Editing a minibinder against a bdelloid EGF-like domain-containing protein

The target was an EGF-like domain-containing protein from Bdelloidea, possibly one domain of a longer chain. The modelled site consisted mostly of loops, with short stretches of strand and helix.

Target sequence: MTDGMPRHCVPECKNNGTCISQNTCSCPSGYTGPTCEVQSVELCPDNETRGKKLHLLVTFGNGSSQYSQATPDRFNFSTSYTQQFQPITYDGSFSFINRINDDTKGAWHTDATDHTGDPGGYMFLVNADPRPGQFYNSTVNNLCIGLRYEFSAYLANIVRPFGTIKPNVRFEIRSPPPENRLIVQSFSGEVPEEKTLTWRKYGLSFIAPSSTIVLLMISNAPGGGGNDLAIDDIAFTVCSNKDSGFCPSK

Starting minibinder, 93 residues: MSDGEIDSSSGRASMDFLQLVLRMVPLESLDEEDEREIIRHAKRFYRDGDPGKRRRLRIDDDGDVTVTADDATPEDEEFARELAELIRRLRRR

The binder's first helix lay along target Leu54 to Thr59, its second faced an acidic region around target Asp114, Asp118 and Asp232, and the following loop met target Asn62 and Arg74. All structures and binding effects here were computed and would need confirming by experiment. Each variant was made from the running best, and its edits were carried forward only if predicted binding improved.

Variant 1. Leu18Asn replaced a first-helix residue resting on target Leu54 and Leu57, and Leu27Phe changed a loop residue without a lasting contact. The pair was likely a large setback. No reliable binding mode emerged. Lost hydrophobic packing at binder position 18 was a plausible cause, though this variant did not separate the edits.

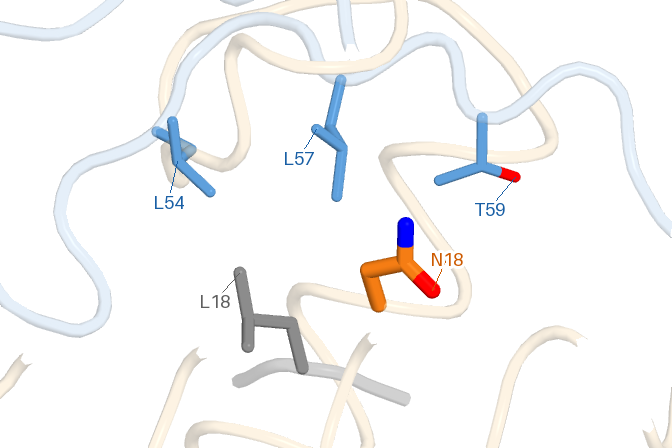
Leu18Asn overlaid on the earlier pose, with the old side chain gray, the new one orange, and target Leu54, Leu57 and Thr59 blue. Here and below, any dashes link polar atoms that lie close in one sampled model; some don't hold up in repeat predictions, and the text doesn't count them.

Variant 2. Gln19Leu altered a first-helix residue that grazed target Lys52 and Leu54. In predicted binding, it made the binder inferior to the running best. The complex could not be modelled with confidence. A purely hydrophobic side chain may have suited this lysine-rich target loop poorly.

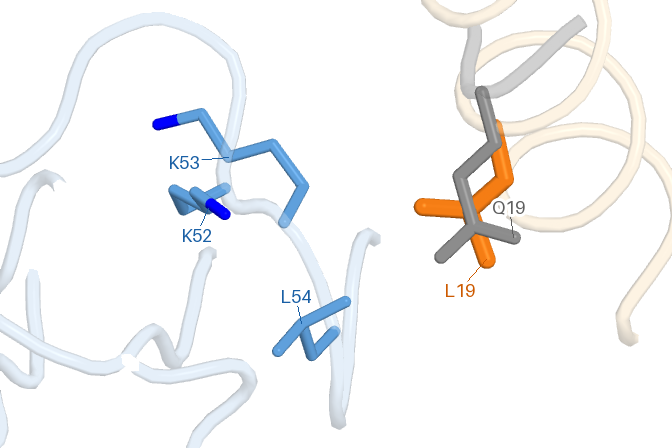
Gln19Leu beside target Lys52, Lys53 and Leu54.

Variant 3. Arg12Asn changed a loop residue with no regular partner, and Tyr46Trp changed one that lay against target Gly61, Arg74 and Phe75 and hydrogen-bonded to Arg74. With both included, the binder was expected to outbind the running best, and both were kept. Binder Trp46 retained a backbone hydrogen bond with target Asn62 and packed against target Arg74 and Phe75, while binder Leu30 gained contact with target Arg50. Since binder Asn12 found no steady partner, the broader ring seemed the likelier contributor, but neither edit was isolated.

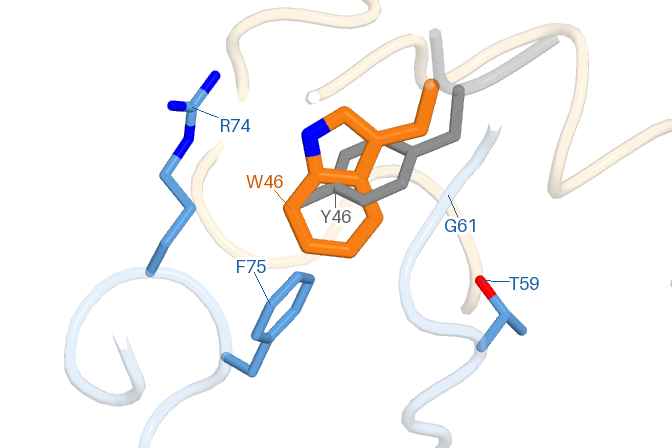
Tyr46Trp with target Thr59, Gly61, Arg74 and Phe75.

Variant 4. Leu30Glu replaced the loop residue touching target Arg50, and Arg36Leu replaced a second-helix residue against target His115 and Thr116. When they were introduced, predicted binding was greatly weakened. No dependable pose remained to show whether the new acid, the lost arginine or both were responsible.

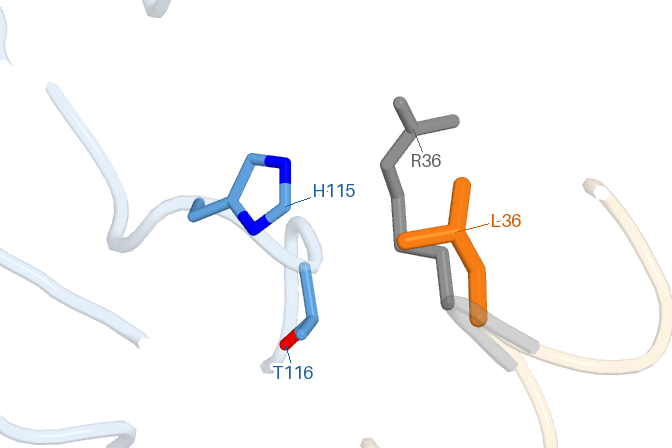
Arg36Leu near target His115 and Thr116.

Variant 5. Arg40Glu reversed the charge of a second-helix residue that contacted target Thr116 and Asp118 and hydrogen-bonded to the Thr116 backbone. It was likely a major setback. The binder's placement became uncertain, perhaps because this acidic target loop repelled glutamate.

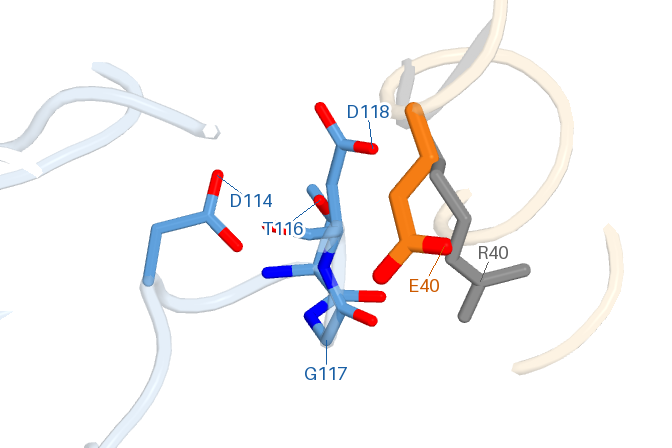
Arg40Glu overlaid on the earlier pose, with target Asp114, Thr116, Gly117 and Asp118.

Variant 6. Leu18Gln, Leu27His, Arg36Leu and Lys43Tyr came together. The first three positions touched target Leu54 and Leu57, Gly51 (faintly), and His115 and Thr116, respectively. Binder Lys43, on the second helix, formed salt bridges with target Asp114 and Asp232 and hydrogen bonds to the Thr59 and Tyr122 backbones. The set made the binder far inferior to the running best in computed binding. No convincing complex formed. Losing the lysine's charge pairing or the packing of binder Leu18 could each have contributed.

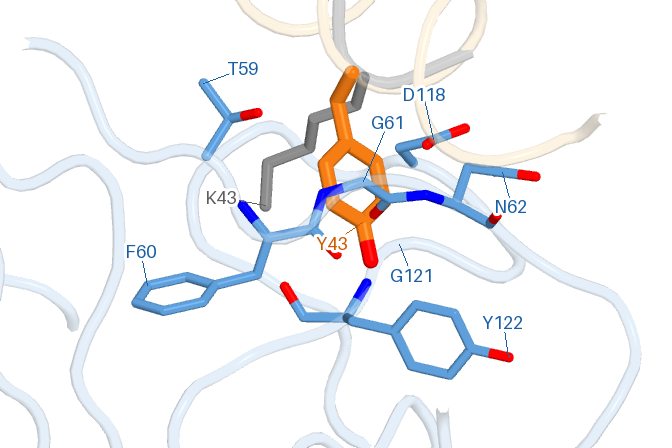
Lys43Tyr overlaid on the earlier pose, near target Thr59, Gly61, Asp118 and Tyr122.

Variant 7. Leu18Asn, now alone, replaced the leucine against target Leu54 and Leu57. With it, the binder was expected to fall far short of the running best. It had no reliable pose, suggesting that these target leucines needed a hydrophobic partner. This edit could have sufficed to explain variant 1.

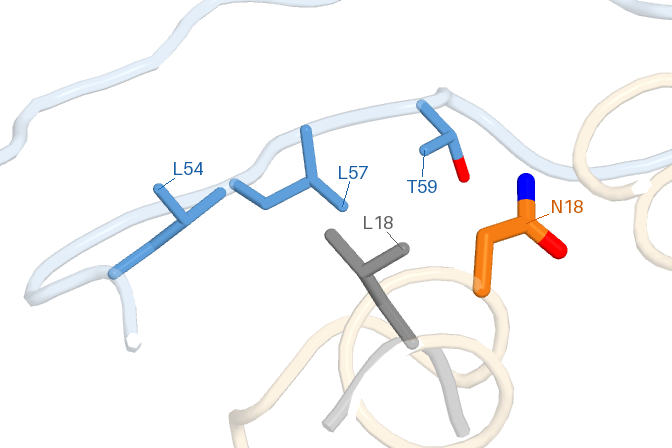
Leu18Asn overlaid on the earlier pose, with target Leu54, Leu57 and Thr59.

Variant 8. Gln19Asn shortened a side chain then resting on target Lys53. When it was introduced, predicted binding improved, giving a new running best. The asparagine kept that contact and hydrogen-bonded to the target Leu54 backbone, while binder Asp48 gained packing and a hydrogen bond with target Tyr122. The shorter amide probably sat well for a backbone bond that a leucine side chain could not make.

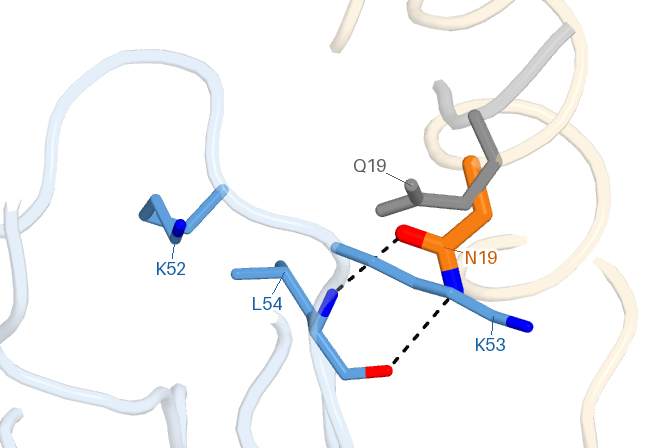
Gln19Asn beside target Lys52, Lys53 and Leu54.

Variant 9. Ile6Val trimmed a first-strand residue with no persistent target contact. It was likely a wash and was not kept. Valine also stayed clear of the target, which probably explained the result.

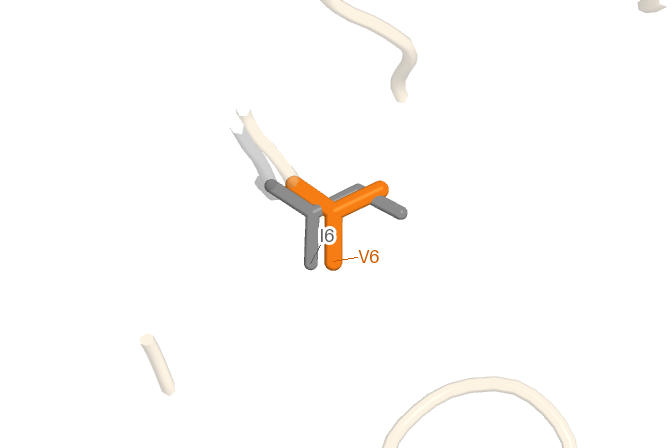
Ile6Val, with no target residue close enough to draw.

Variant 10. Trp46Phe shrank the ring lying against target Gly61, Arg74 and Phe75. In modelled binding, it left the binder inferior to the running best. Phenylalanine held no stable contact, and binder Asp48 lost target Tyr122. Lacking both tryptophan's breadth and tyrosine's hydroxyl, it may have anchored the loop poorly.

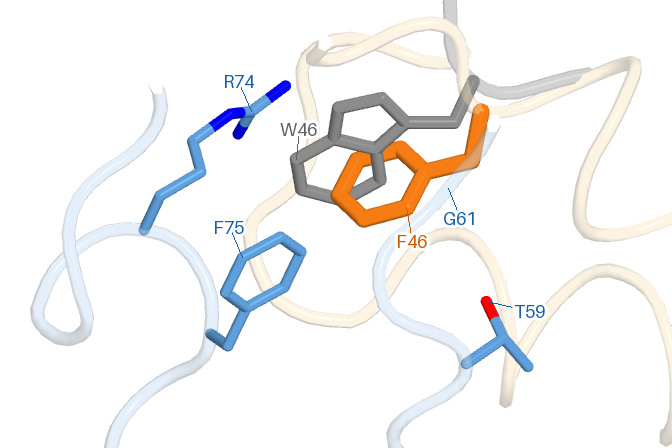
Trp46Phe with target Thr59, Gly61, Arg74 and Phe75.

Variant 11. Asn19Tyr replaced the amide bonded to the target Leu54 backbone, and Glu32Asp shortened a second-helix acid near target Asp46. With both present, the binder was predicted to underperform the running best by a wide margin. The tyrosine still touched target Lys53 but lost the backbone bond. The aspartate gained a salt bridge with target Arg50 yet stayed near the like-charged Asp46. Hydrogen bonds to target Asn76 and Tyr122 also disappeared, so the losses apparently outweighed the new charge pairing.

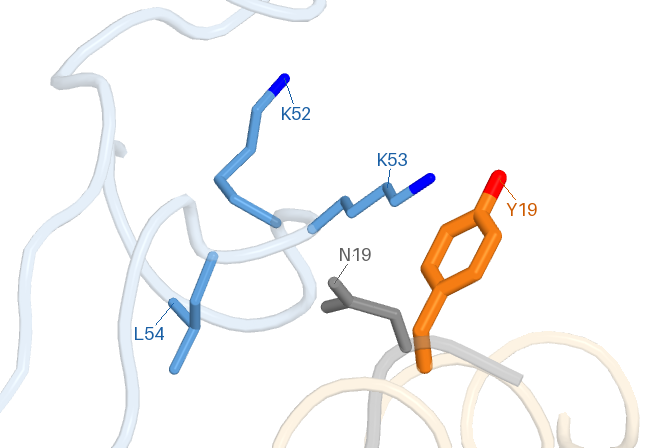
Asn19Tyr beside target Lys52, Lys53 and Leu54.

Variant 12. Glu32Arg, Arg40Leu, Arg44Ile and Asp48Gly changed residues that, respectively, sat near target Asp46, contacted Thr116 and Asp118, brushed Asn62 and Asp118, and bonded to Tyr122. When they were introduced, computed binding weakened sharply. No trustworthy pose emerged. Removing two arginines beside the target's acidic loop was one possible cause.

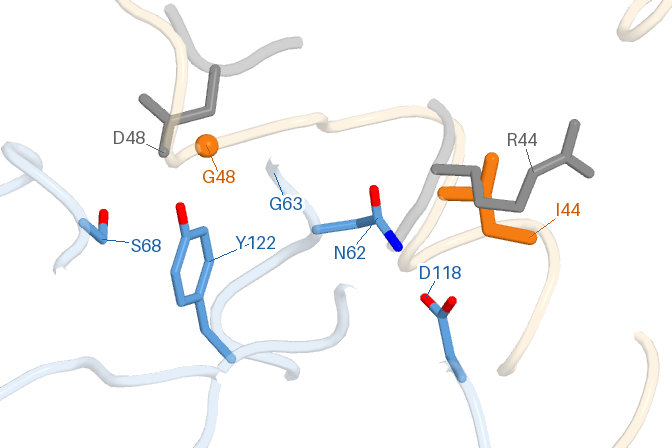
Asp48Gly and Arg44Ile near target Asn62, Ser68, Asp118 and Tyr122.

Variant 13. Leu22Ala shortened a first-helix residue against target Gly51, and Leu30Tyr enlarged one skimming target Arg50 and Gly51. The pair was likely a setback. Tyrosine settled against both target residues, but alanine scarcely reached Gly51, and binder Glu35 lost its hold on that loop. The ring's gains may not have repaid those losses.

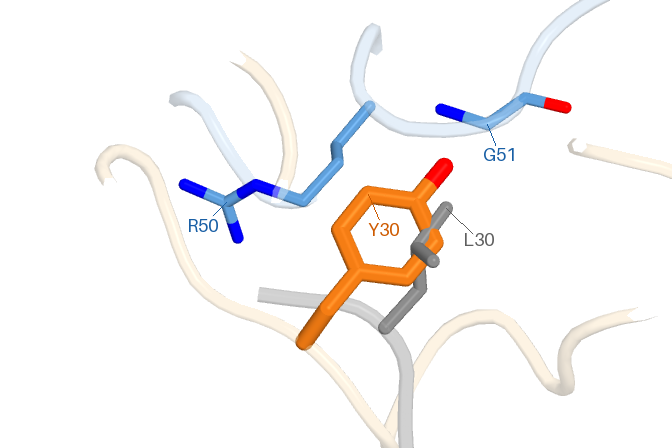
Leu30Tyr with target Arg50 and Gly51.

Variant 14. Gly11Pro, Met15Ala, Asp48Glu and Gly52Pro came together. Binder Gly11 had bonded to target Asn76, Met15 had lain along target Leu54 to Leu56, Asp48 had engaged target Tyr122, and Gly52 had no steady partner. In predicted binding, the set made the binder superior to the running best, and all four were kept. Binder Glu48 hydrogen-bonded to target Ser68 and the Asn62 and Gln69 backbones, and binder Ala15 fitted against target Leu56 and Leu57. Binder Asn12 switched its bond from target Asn76 to the His55 backbone. The prolines made little or no contact. Glutamate's reach, alanine's compactness and stiffer loops could each have helped.

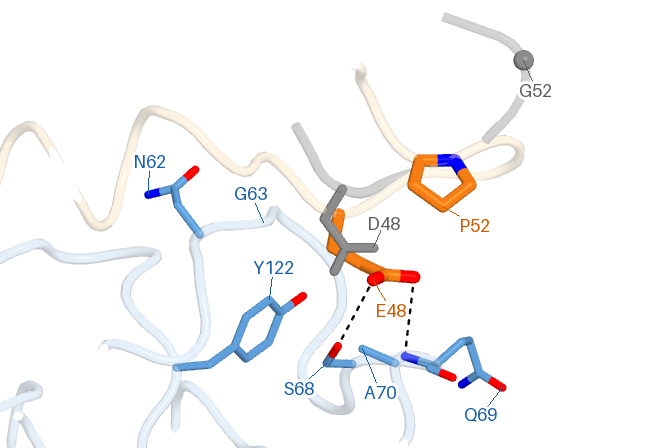
Asp48Glu and Gly52Pro, with target Asn62, Ser68, Gln69 and Tyr122.

Variant 15. Leu27Ala and Leu30Val trimmed loop residues that only grazed target Gly51 and, for the latter, Arg50. With these edits, the binder was expected to track the running best closely, and they were dropped. Alanine lost contact and valine just reached target Arg50, suggesting that neither leucine's full bulk was needed.

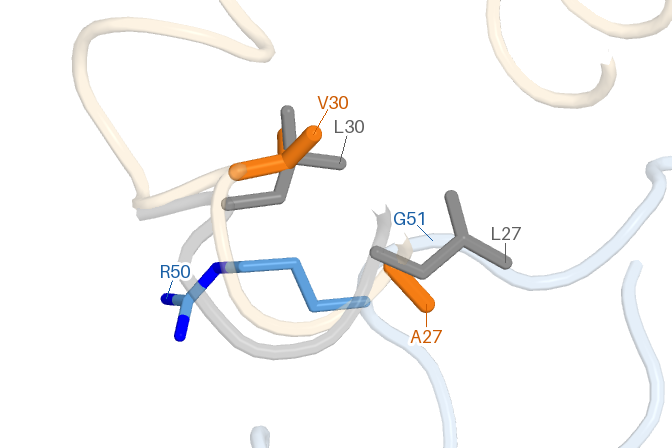
Leu30Val and Leu27Ala with target Arg50 and Gly51.

Variant 16. Asp31Lys, Glu35Lys, Ile39Phe and Glu48Asp changed residues that, respectively, brushed target Arg50, held Arg50 and Gly51, touched Thr116, and bonded to Asn62, Ser68 and Gln69. When they were introduced, modelled binding weakened. Both lysines lost the earlier contacts, phenylalanine met target Asp233, and aspartate kept the hydrogen bonds. First-helix packing also loosened. Added positive charge near target Arg50 may have been unfavorable, though no edit was isolated.

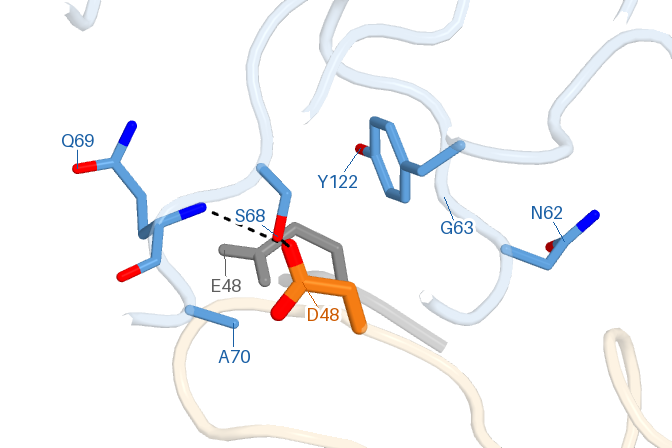
Glu48Asp near target Asn62, Ser68, Gln69 and Tyr122.

Variant 17. Lys43Met removed the amine that paired with target Asp114 and Asp232 and bonded to the Thr59 and Tyr122 backbones. It was likely a setback. Methionine preserved much of the packing but none of those polar links, implying that the charged tip mattered beyond shape.

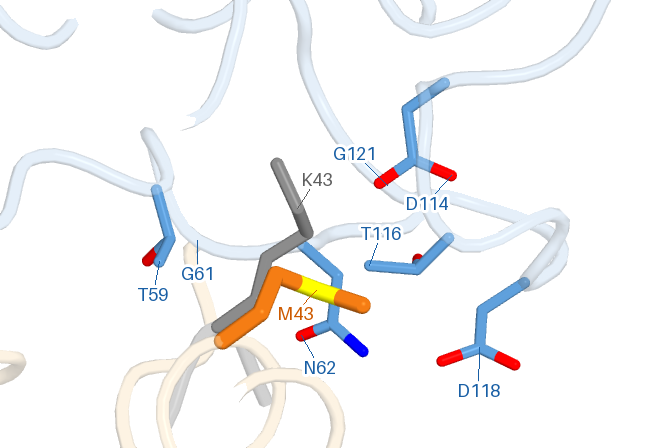
Lys43Met among target Thr59, Gly61, Asn62, Asp114 and Asp118.

The overall best was variant 14, carrying Gly11Pro, Arg12Asn, Met15Ala, Gln19Asn, Tyr46Trp, Asp48Glu and Gly52Pro. It was predicted to bind far better than the start, with a confidently modelled interface.

Final sequence: MSDGEIDSSSPNASADFLNLVLRMVPLESLDEEDEREIIRHAKRFWREGDPPKRRRLRIDDDGDVTVTADDATPEDEEFARELAELIRRLRRR

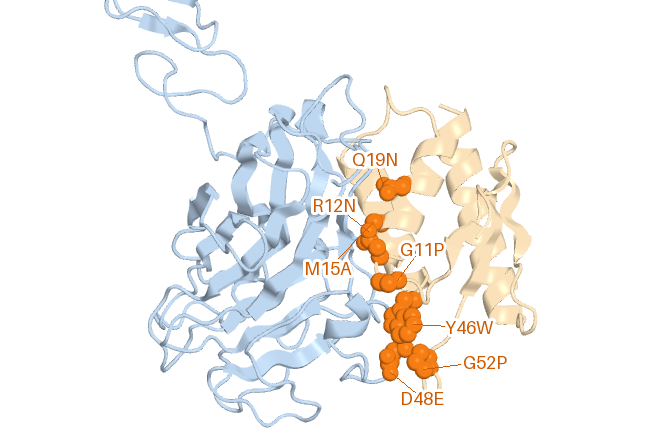
The final complex, with the target pale blue, the binder pale orange, and side chains differing from the start as orange spheres.

The predictions favored a hydrophobic side chain at binder position 18 against target Leu54 and Leu57, and a short amide at 19 for the target Leu54 backbone. Facing the target's acidic region, they favored arginine at binder position 40 and lysine at 43. Tryptophan at binder position 46 suited the surface around target Gly61 and Arg74. Alanine at binder position 15 and glutamate at 35 and 48 had support only from combined edits, while positions 6, 27 and 30 tolerated smaller hydrophobic residues. The binder changes most clearly disfavored were a polar residue at 18, leucine at 19, an acid at 40, loss of charge at 43 and phenylalanine at 46.